# Fitting a nanobody to an ArsR family regulator

An arginine on a short strand stands out at this site, offering both a long charged side chain and a backbone that can form hydrogen bonds. It belongs to the target, an ArsR family transcriptional regulator from Pseudomonadota, and the neighboring helices mix charged and hydrophobic residues.

Target sequence: MSETIRHIVRRAILELLADIGGRHNDAELKLLLQPMGHRVSGREIRADLQQLCDERLVALEAVGGYLIAEITEDGRDCAEGNLVAPGVYRHRVMR

Starting nanobody: QVQLVESGGGLVQAGGSLRLSCAASGYIDGINLVGWFRQAPGKEREGVAAMIIRTGRLLYADSVKGRFTISRDKGKNTVYLQMDSLKPEDTATYYCAALQRVPGGYFVFHWGQGTQVTVSS

Structure prediction before any mutation:
Amino acid sequence: MSETIRHIVRRAILELLADIGGRHNDAELKLLLQPMGHRVSGREIRADLQQLCDERLVALEAVGGYLIAEITEDGRDCAEGNLVAPGVYRHRVMR
Amino acid sequence: QVQLVESGGGLVQAGGSLRLSCAASGYIDGINLVGWFRQAPGKEREGVAAMIIRTGRLLYADSVKGRFTISRDKGKNTVYLQMDSLKPEDTATYYCAALQRVPGGYFVFHWGQGTQVTVSS
């Protein structure tokens, strides 16, 4: 349950970053996940961002106590369902 | 600078409706998301609804899906929150927020002053 929820949250992070573009810090992303139905702690979102970075789906930079994330091309492909990545929820396509 | 002004709050009985407005003025270039957040006494602020400006994608918290609708009047730089089937647990101060791009590729949140919504049983 909690592992599946983290996979779903990581997918939501990628979808959000693909939609809004640009560079966003972890505090902003935490707030923006709420109207997507996801409540995460500061520790949890930083861990999720690190996992996404380890899979090269986002680029991370530490600045002034924040983690700043920017989605990569692979991250966009994953958000769109065109790439499968460890730790990221995979939607089943319904036709 | 960006100024956000909320209006439309008030007292309403459970099951009723209210429509909140958020008018944006000043330097609004680079706003890519506008949304509504709320905070009840003793609780953390929570995201309720948002609109991605570039794509028009609408986002809703599970607690308000099917009851609240976010919409936009592009010509007036105004975003609305239509709140139907209101419940006492919707009682909160509602804040408009905008996410704006600033130099360096970063973003900043702008917040309105808040408007009170009180739902009585």

Residues are numbered sequentially along each chain, without an antibody numbering scheme. All structures and binding effects here are model predictions, so experiments could show something different. Each variant adds one mutation to the binder and is compared with the baseline, the best design so far.

## 1. Arg57 in CDR2

Is predicted binding lower or higher after mutating arginine 57 to tyrosine? Lower. Arg57 forms a salt bridge with the target's Asp19, which a neutral tyrosine cannot reproduce. The model finds no reliable placement for this variant, so the lost charge is only a plausible explanation.

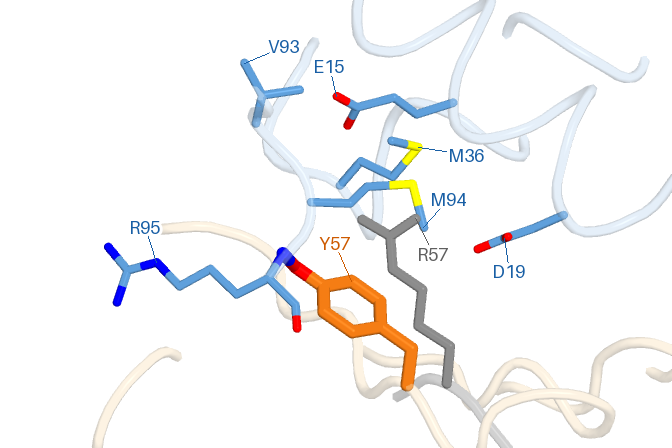
Arginine 57 to tyrosine near the target's Glu15, Asp19 and Met36, with the old side chain gray, the new one orange and target residues blue. The close-ups each come from a single predicted structure, whose polar contacts are dashed; the description keeps to bonds found in a majority of the models.

## 2. Val108 in CDR3

Does valine 108 to threonine hurt or help predicted binding? It helps. Valine only grazes the target's Glu28, while the similarly shaped threonine hydrogen-bonds to it, probably a better match for a carboxylate. Nearby, a backbone hydrogen bond with the target's Arg23 passes from the binder's Gly105 to Phe107. Thr108 joins the baseline.

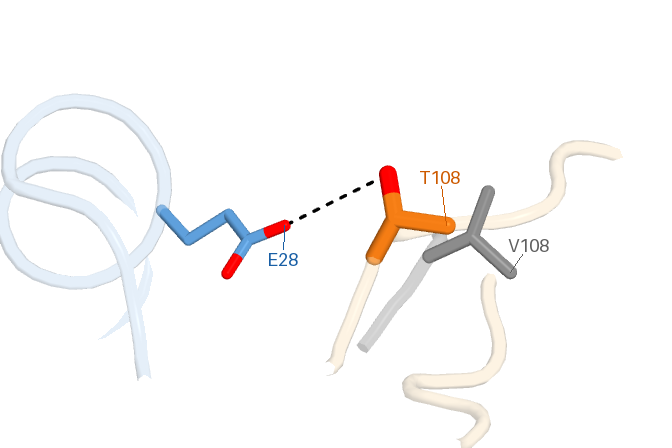
Valine 108 to threonine beside the target's Glu28.

## 3. Phe107 in CDR3

Does phenylalanine 107 to histidine affect binding? It seems to: modelled binding weakens. Both rings rest against the target's Gly22 and His24. Histidine adds a hydrogen bond to His24 but loses the backbone pairing with Arg23, and the smaller, more polar ring may suit this surface less well.

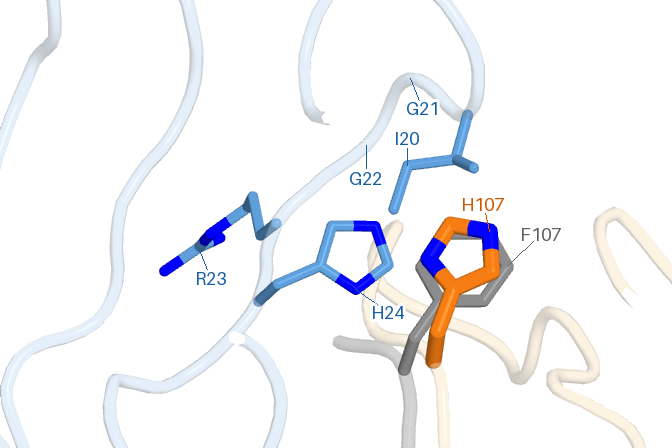
Phenylalanine 107 to histidine beside the target's Gly22, Arg23 and His24.

## 4. Tyr106 in CDR3

Does tyrosine 106 to asparagine make the binder bind better? No, it is predicted to bind worse. Tyrosine lies against the target's Arg23 and Ile68. Asparagine hydrogen-bonds to Arg23 but gives up that packing, which suggests that the ring's broad surface is worth more than the new bond.

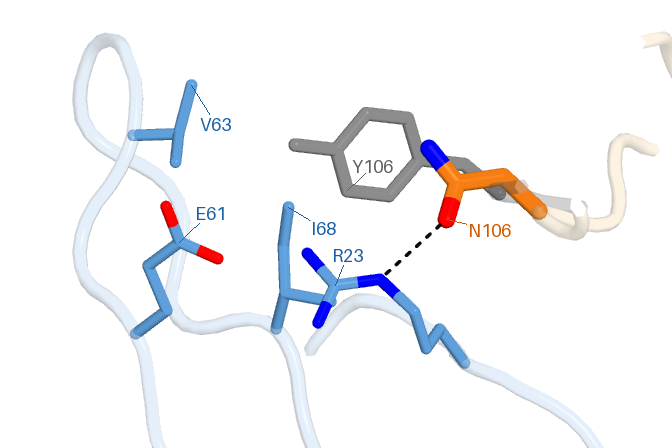
Tyrosine 106 to asparagine near the target's Arg23, Glu61 and Ile68.

## 5. Gly105 in CDR3

Does glycine 105 to asparagine send predicted binding up, down or nowhere? Up. Glycine makes only faint contact with the target's Arg23, whereas asparagine pairs with it backbone to backbone. The binder's Tyr106 also gains a hydrogen bond to the target's Glu61. The new side chain may act indirectly, by steadying the loop. Asn105 is carried forward alongside Thr108.

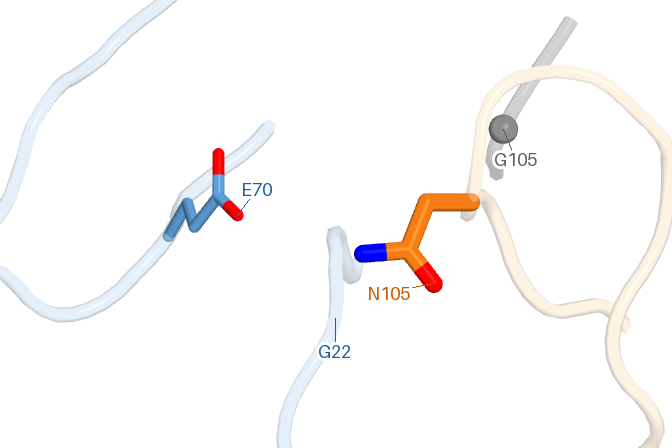
Glycine 105 to asparagine near the target's Gly22 and Glu70.

## 6. Tyr106 in CDR3

Is computed binding lower or higher after tyrosine 106 to arginine? Lower. Arginine still touches the target's Arg23, but brings a like charge close to it and loses the contacts with Ile68 and Glu61. The binder's Phe107 also drops its backbone bond. Repulsion may contribute, though asparagine's result points to the missing ring as a shared cause.

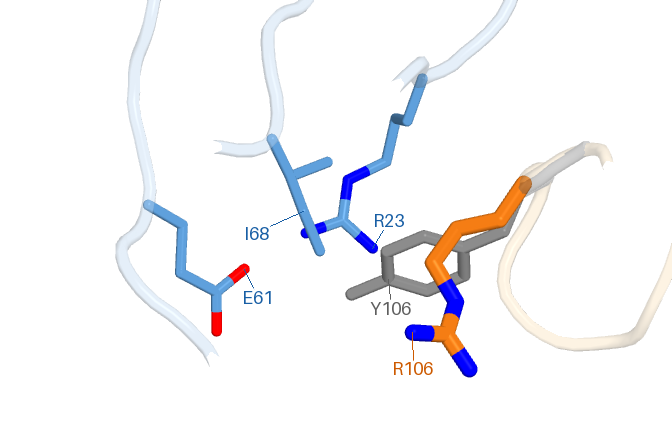
Tyrosine 106 to arginine near the target's Arg23, Glu61 and Ile68.

## 7. Leu99 in CDR3

Does leucine 99 to glutamate hurt or help? It hurts predicted binding badly. Glutamate keeps leucine's contact with the target's His24 and even adds a hydrogen bond, but its negative charge sits close to the target's Glu28. Tyr106 in the binder loses its bond to Glu61 too. Repulsion in a partly hydrophobic spot likely outweighs the gain.

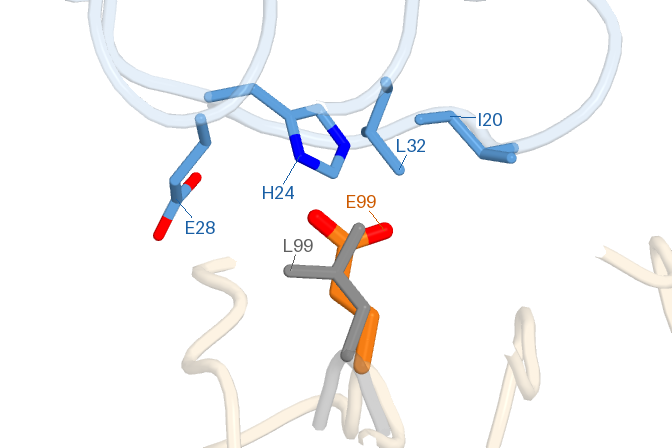
Leucine 99 to glutamate among the target's Ile20, His24, Glu28 and Leu32.

## 8. Ala50 in CDR2

Does alanine 50 to threonine affect binding? It seems to: modelled binding improves. Alanine touches the target's Pro35 in some models and threonine only brushes it, so this contact does not explain the gain. Changes elsewhere might: the binder's Glu44 forms a salt bridge with the target's Lys30, and the binder's Leu99 shifts from His24 to Leu32. Thr50 joins the baseline.

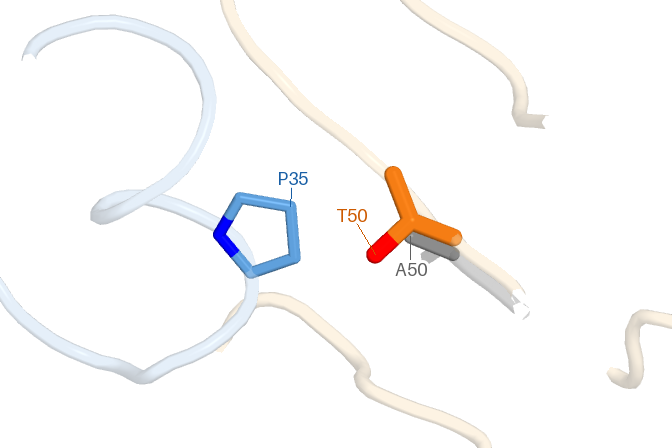
Alanine 50 to threonine beside the target's Pro35.

## 9. Asn32 in CDR1

Does asparagine 32 to tryptophan strengthen binding? No, predicted binding is much worse. Asparagine nestles against the target's Ile20 and hydrogen-bonds to its backbone. Tryptophan touches Ile20 and Gly21 without making that bond, and the binder's Arg54 loses its packing and salt bridge with Asp19. The bulky ring may also be displacing neighboring contacts.

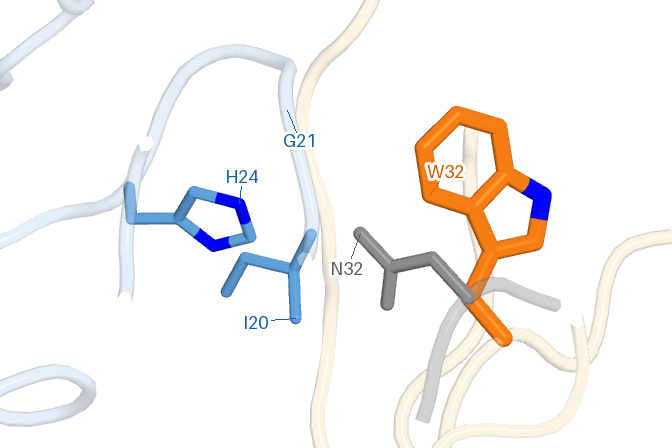
Asparagine 32 to tryptophan near the target's Ile20, Gly21 and His24.

## 10. Phe107 in CDR3

On the current baseline, does phenylalanine 107 to histidine move predicted binding up, down or not at all? Down. This time histidine keeps the packing against the target's Gly22 and His24, retains the backbone pairing with Arg23, and adds a hydrogen bond to that backbone. The contacts hardly explain the loss, but the repeated result suggests a preference for the nonpolar ring.

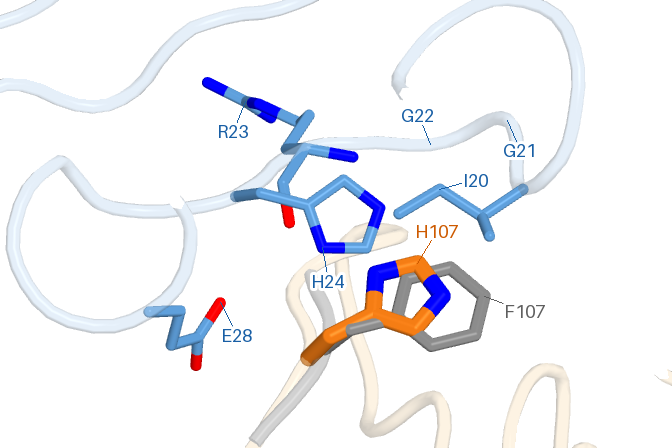
Phenylalanine 107 to histidine near the target's Gly22, Arg23, His24 and Glu28.

## 11. Asp29 in CDR1

Is predicted binding lower or higher after aspartate 29 to proline? Lower. Neither residue makes lasting contact with the target, yet the binder's Arg54 stops packing against Asp19 and its Leu99 slips from Leu32 to His24. Proline restricts the backbone, so it may reshape CDR1 and disturb the interface from a distance.

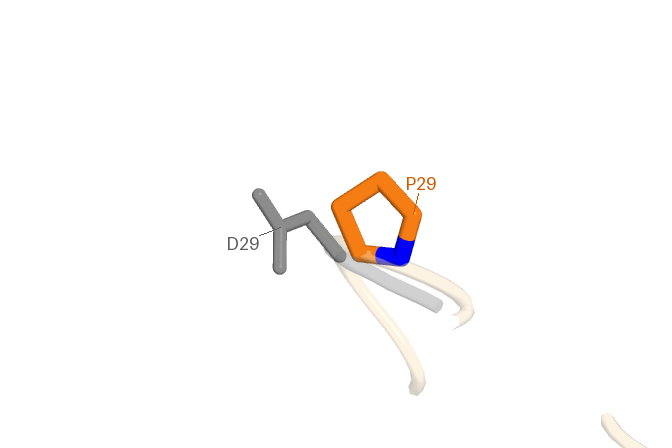
Aspartate 29 to proline, with no target residue close enough to draw.

## 12. Gly104 in CDR3

Does glycine 104 to leucine hurt or help? Neither, as computed binding is essentially unchanged. Both residues hydrogen-bond to the target's Arg23 through their own backbone, which probably explains the tolerance. The salt bridge from the binder's Glu44 to Lys30 disappears without evident cost. The baseline keeps glycine.

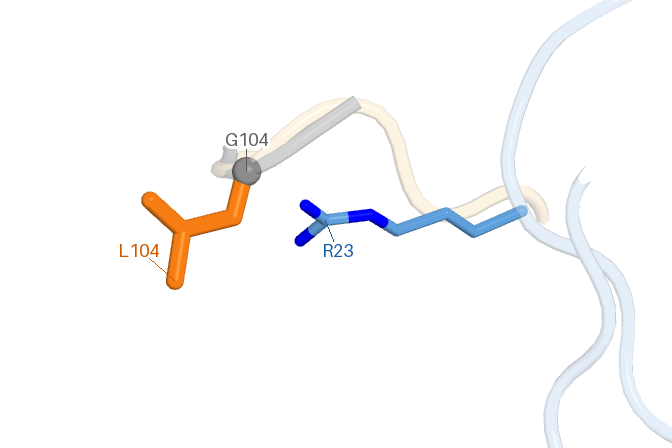
Glycine 104 to leucine beside the target's Arg23.

## 13. Phe107 in CDR3

Does phenylalanine 107 to arginine affect binding? It seems to: modelled binding weakens sharply. Arginine keeps the backbone pairing with the target's Arg23 and touches His24, but no longer covers Gly22. The binder's Ile52 and Arg54 also lose packing against Ile20 and Asp19, respectively, and new hydrogen bonds from Asn105 and Tyr106 do not compensate. As with histidine, polarity seems a poor substitute for the phenyl ring.

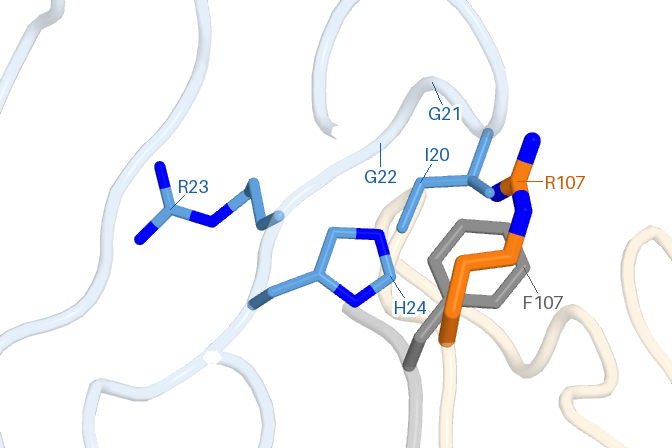
Phenylalanine 107 to arginine near the target's Gly22, Arg23 and His24.

## 14. Leu59 in CDR2

Does leucine 59 to valine make the binder bind better? No, it is expected to bind worse. Valine still touches the target's Pro35 and Met36, but the binder's Glu44 and Arg54 lose their salt bridges. The shorter side chain may fill this hydrophobic patch less fully and change how the binder sits.

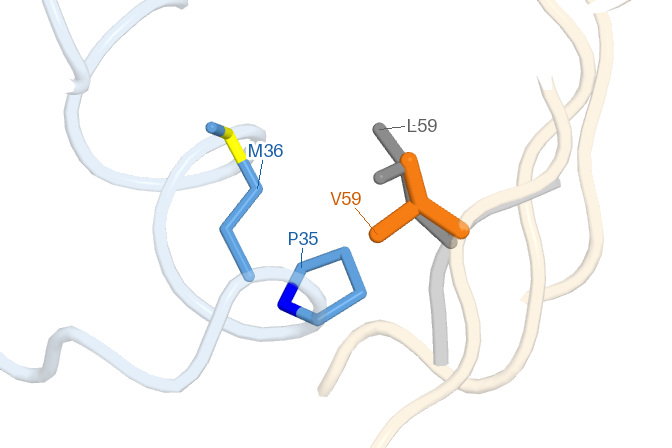
Leucine 59 to valine against the target's Pro35 and Met36.

## 15. Arg57 in CDR2

Does arginine 57 to lysine leave predicted binding up, down or flat? Flat. Lysine preserves the salt bridge with the target's Asp19. Taken with the tyrosine variant, this suggests that positive charge matters more here than the exact side chain. Arginine stays in the baseline.

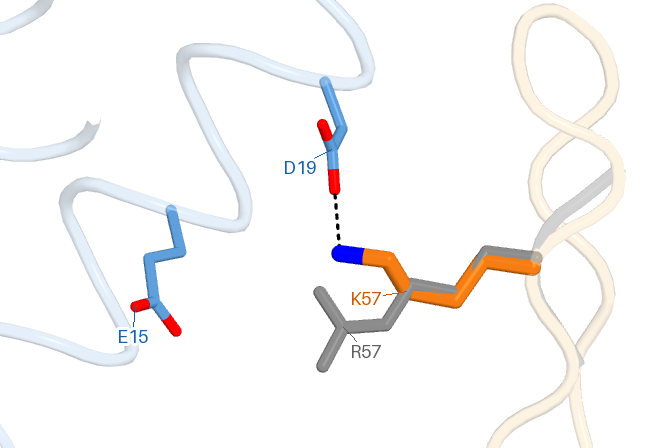
Arginine 57 to lysine near the target's Glu15 and Asp19.

## 16. Asn32 in CDR1

Is computed binding lower or higher after asparagine 32 to aspartate? Far lower. Aspartate is nearly the same size but lacks the amide hydrogens needed to donate a bond to the backbone of the target's Ile20, and it now scarcely reaches that residue. The binder's Phe107 also loses its backbone pairing with Arg23. Since tryptophan forfeits the Ile20 bond too, that bond looks central.

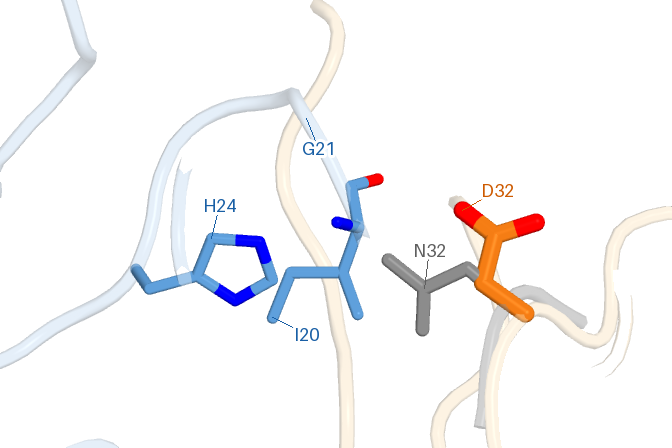
Asparagine 32 to aspartate near the target's Ile20, Gly21 and His24.

## What this target wants

The best design combines valine 108 to threonine, glycine 105 to asparagine and alanine 50 to threonine. It is predicted to bind far better than the starting nanobody, with a confidently modelled interface.

Final nanobody: QVQLVESGGGLVQAGGSLRLSCAASGYIDGINLVGWFRQAPGKEREGVATMIIRTGRLLYADSVKGRFTISRDKGKNTVYLQMDSLKPEDTATYYCAALQRVPGNYFTFHWGQGTQVTVSS

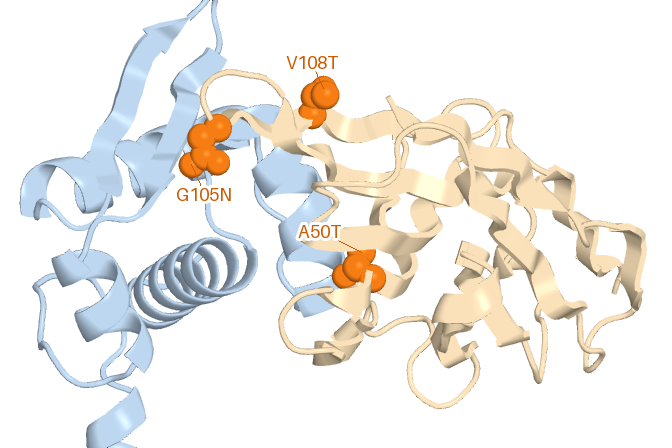
The final complex, with the target pale blue, the binder pale orange and the mutated side chains as orange spheres.

The predictions favor a CDR3 whose backbone hydrogen-bonds to the target's Arg23 through binder positions 104, 105 and 107, with asparagine preferred to glycine at 105. They favor the binder's Tyr106 against Arg23 and Ile68, its Phe107 over Gly22 and His24, and an uncharged, hydrophobic Leu99 near Leu32. Threonine is preferred at binder positions 108 and 50, though the reason at 50 is unclear.

Along the target's helices, the models favor the binder's Asn32 bonding to the Ile20 backbone, a positive charge at position 57 facing Asp19, and leucine at 59 against Pro35 and Met36. Framework residues add contacts that these variants do not test directly.

The predictions argue against acidic residues at binder positions 32 and 99, a bulky ring at 32, proline at 29, and polar replacements for the rings at 106 and 107. An extra hydrogen bond is not expected to pay when it costs good packing or brings like charges together.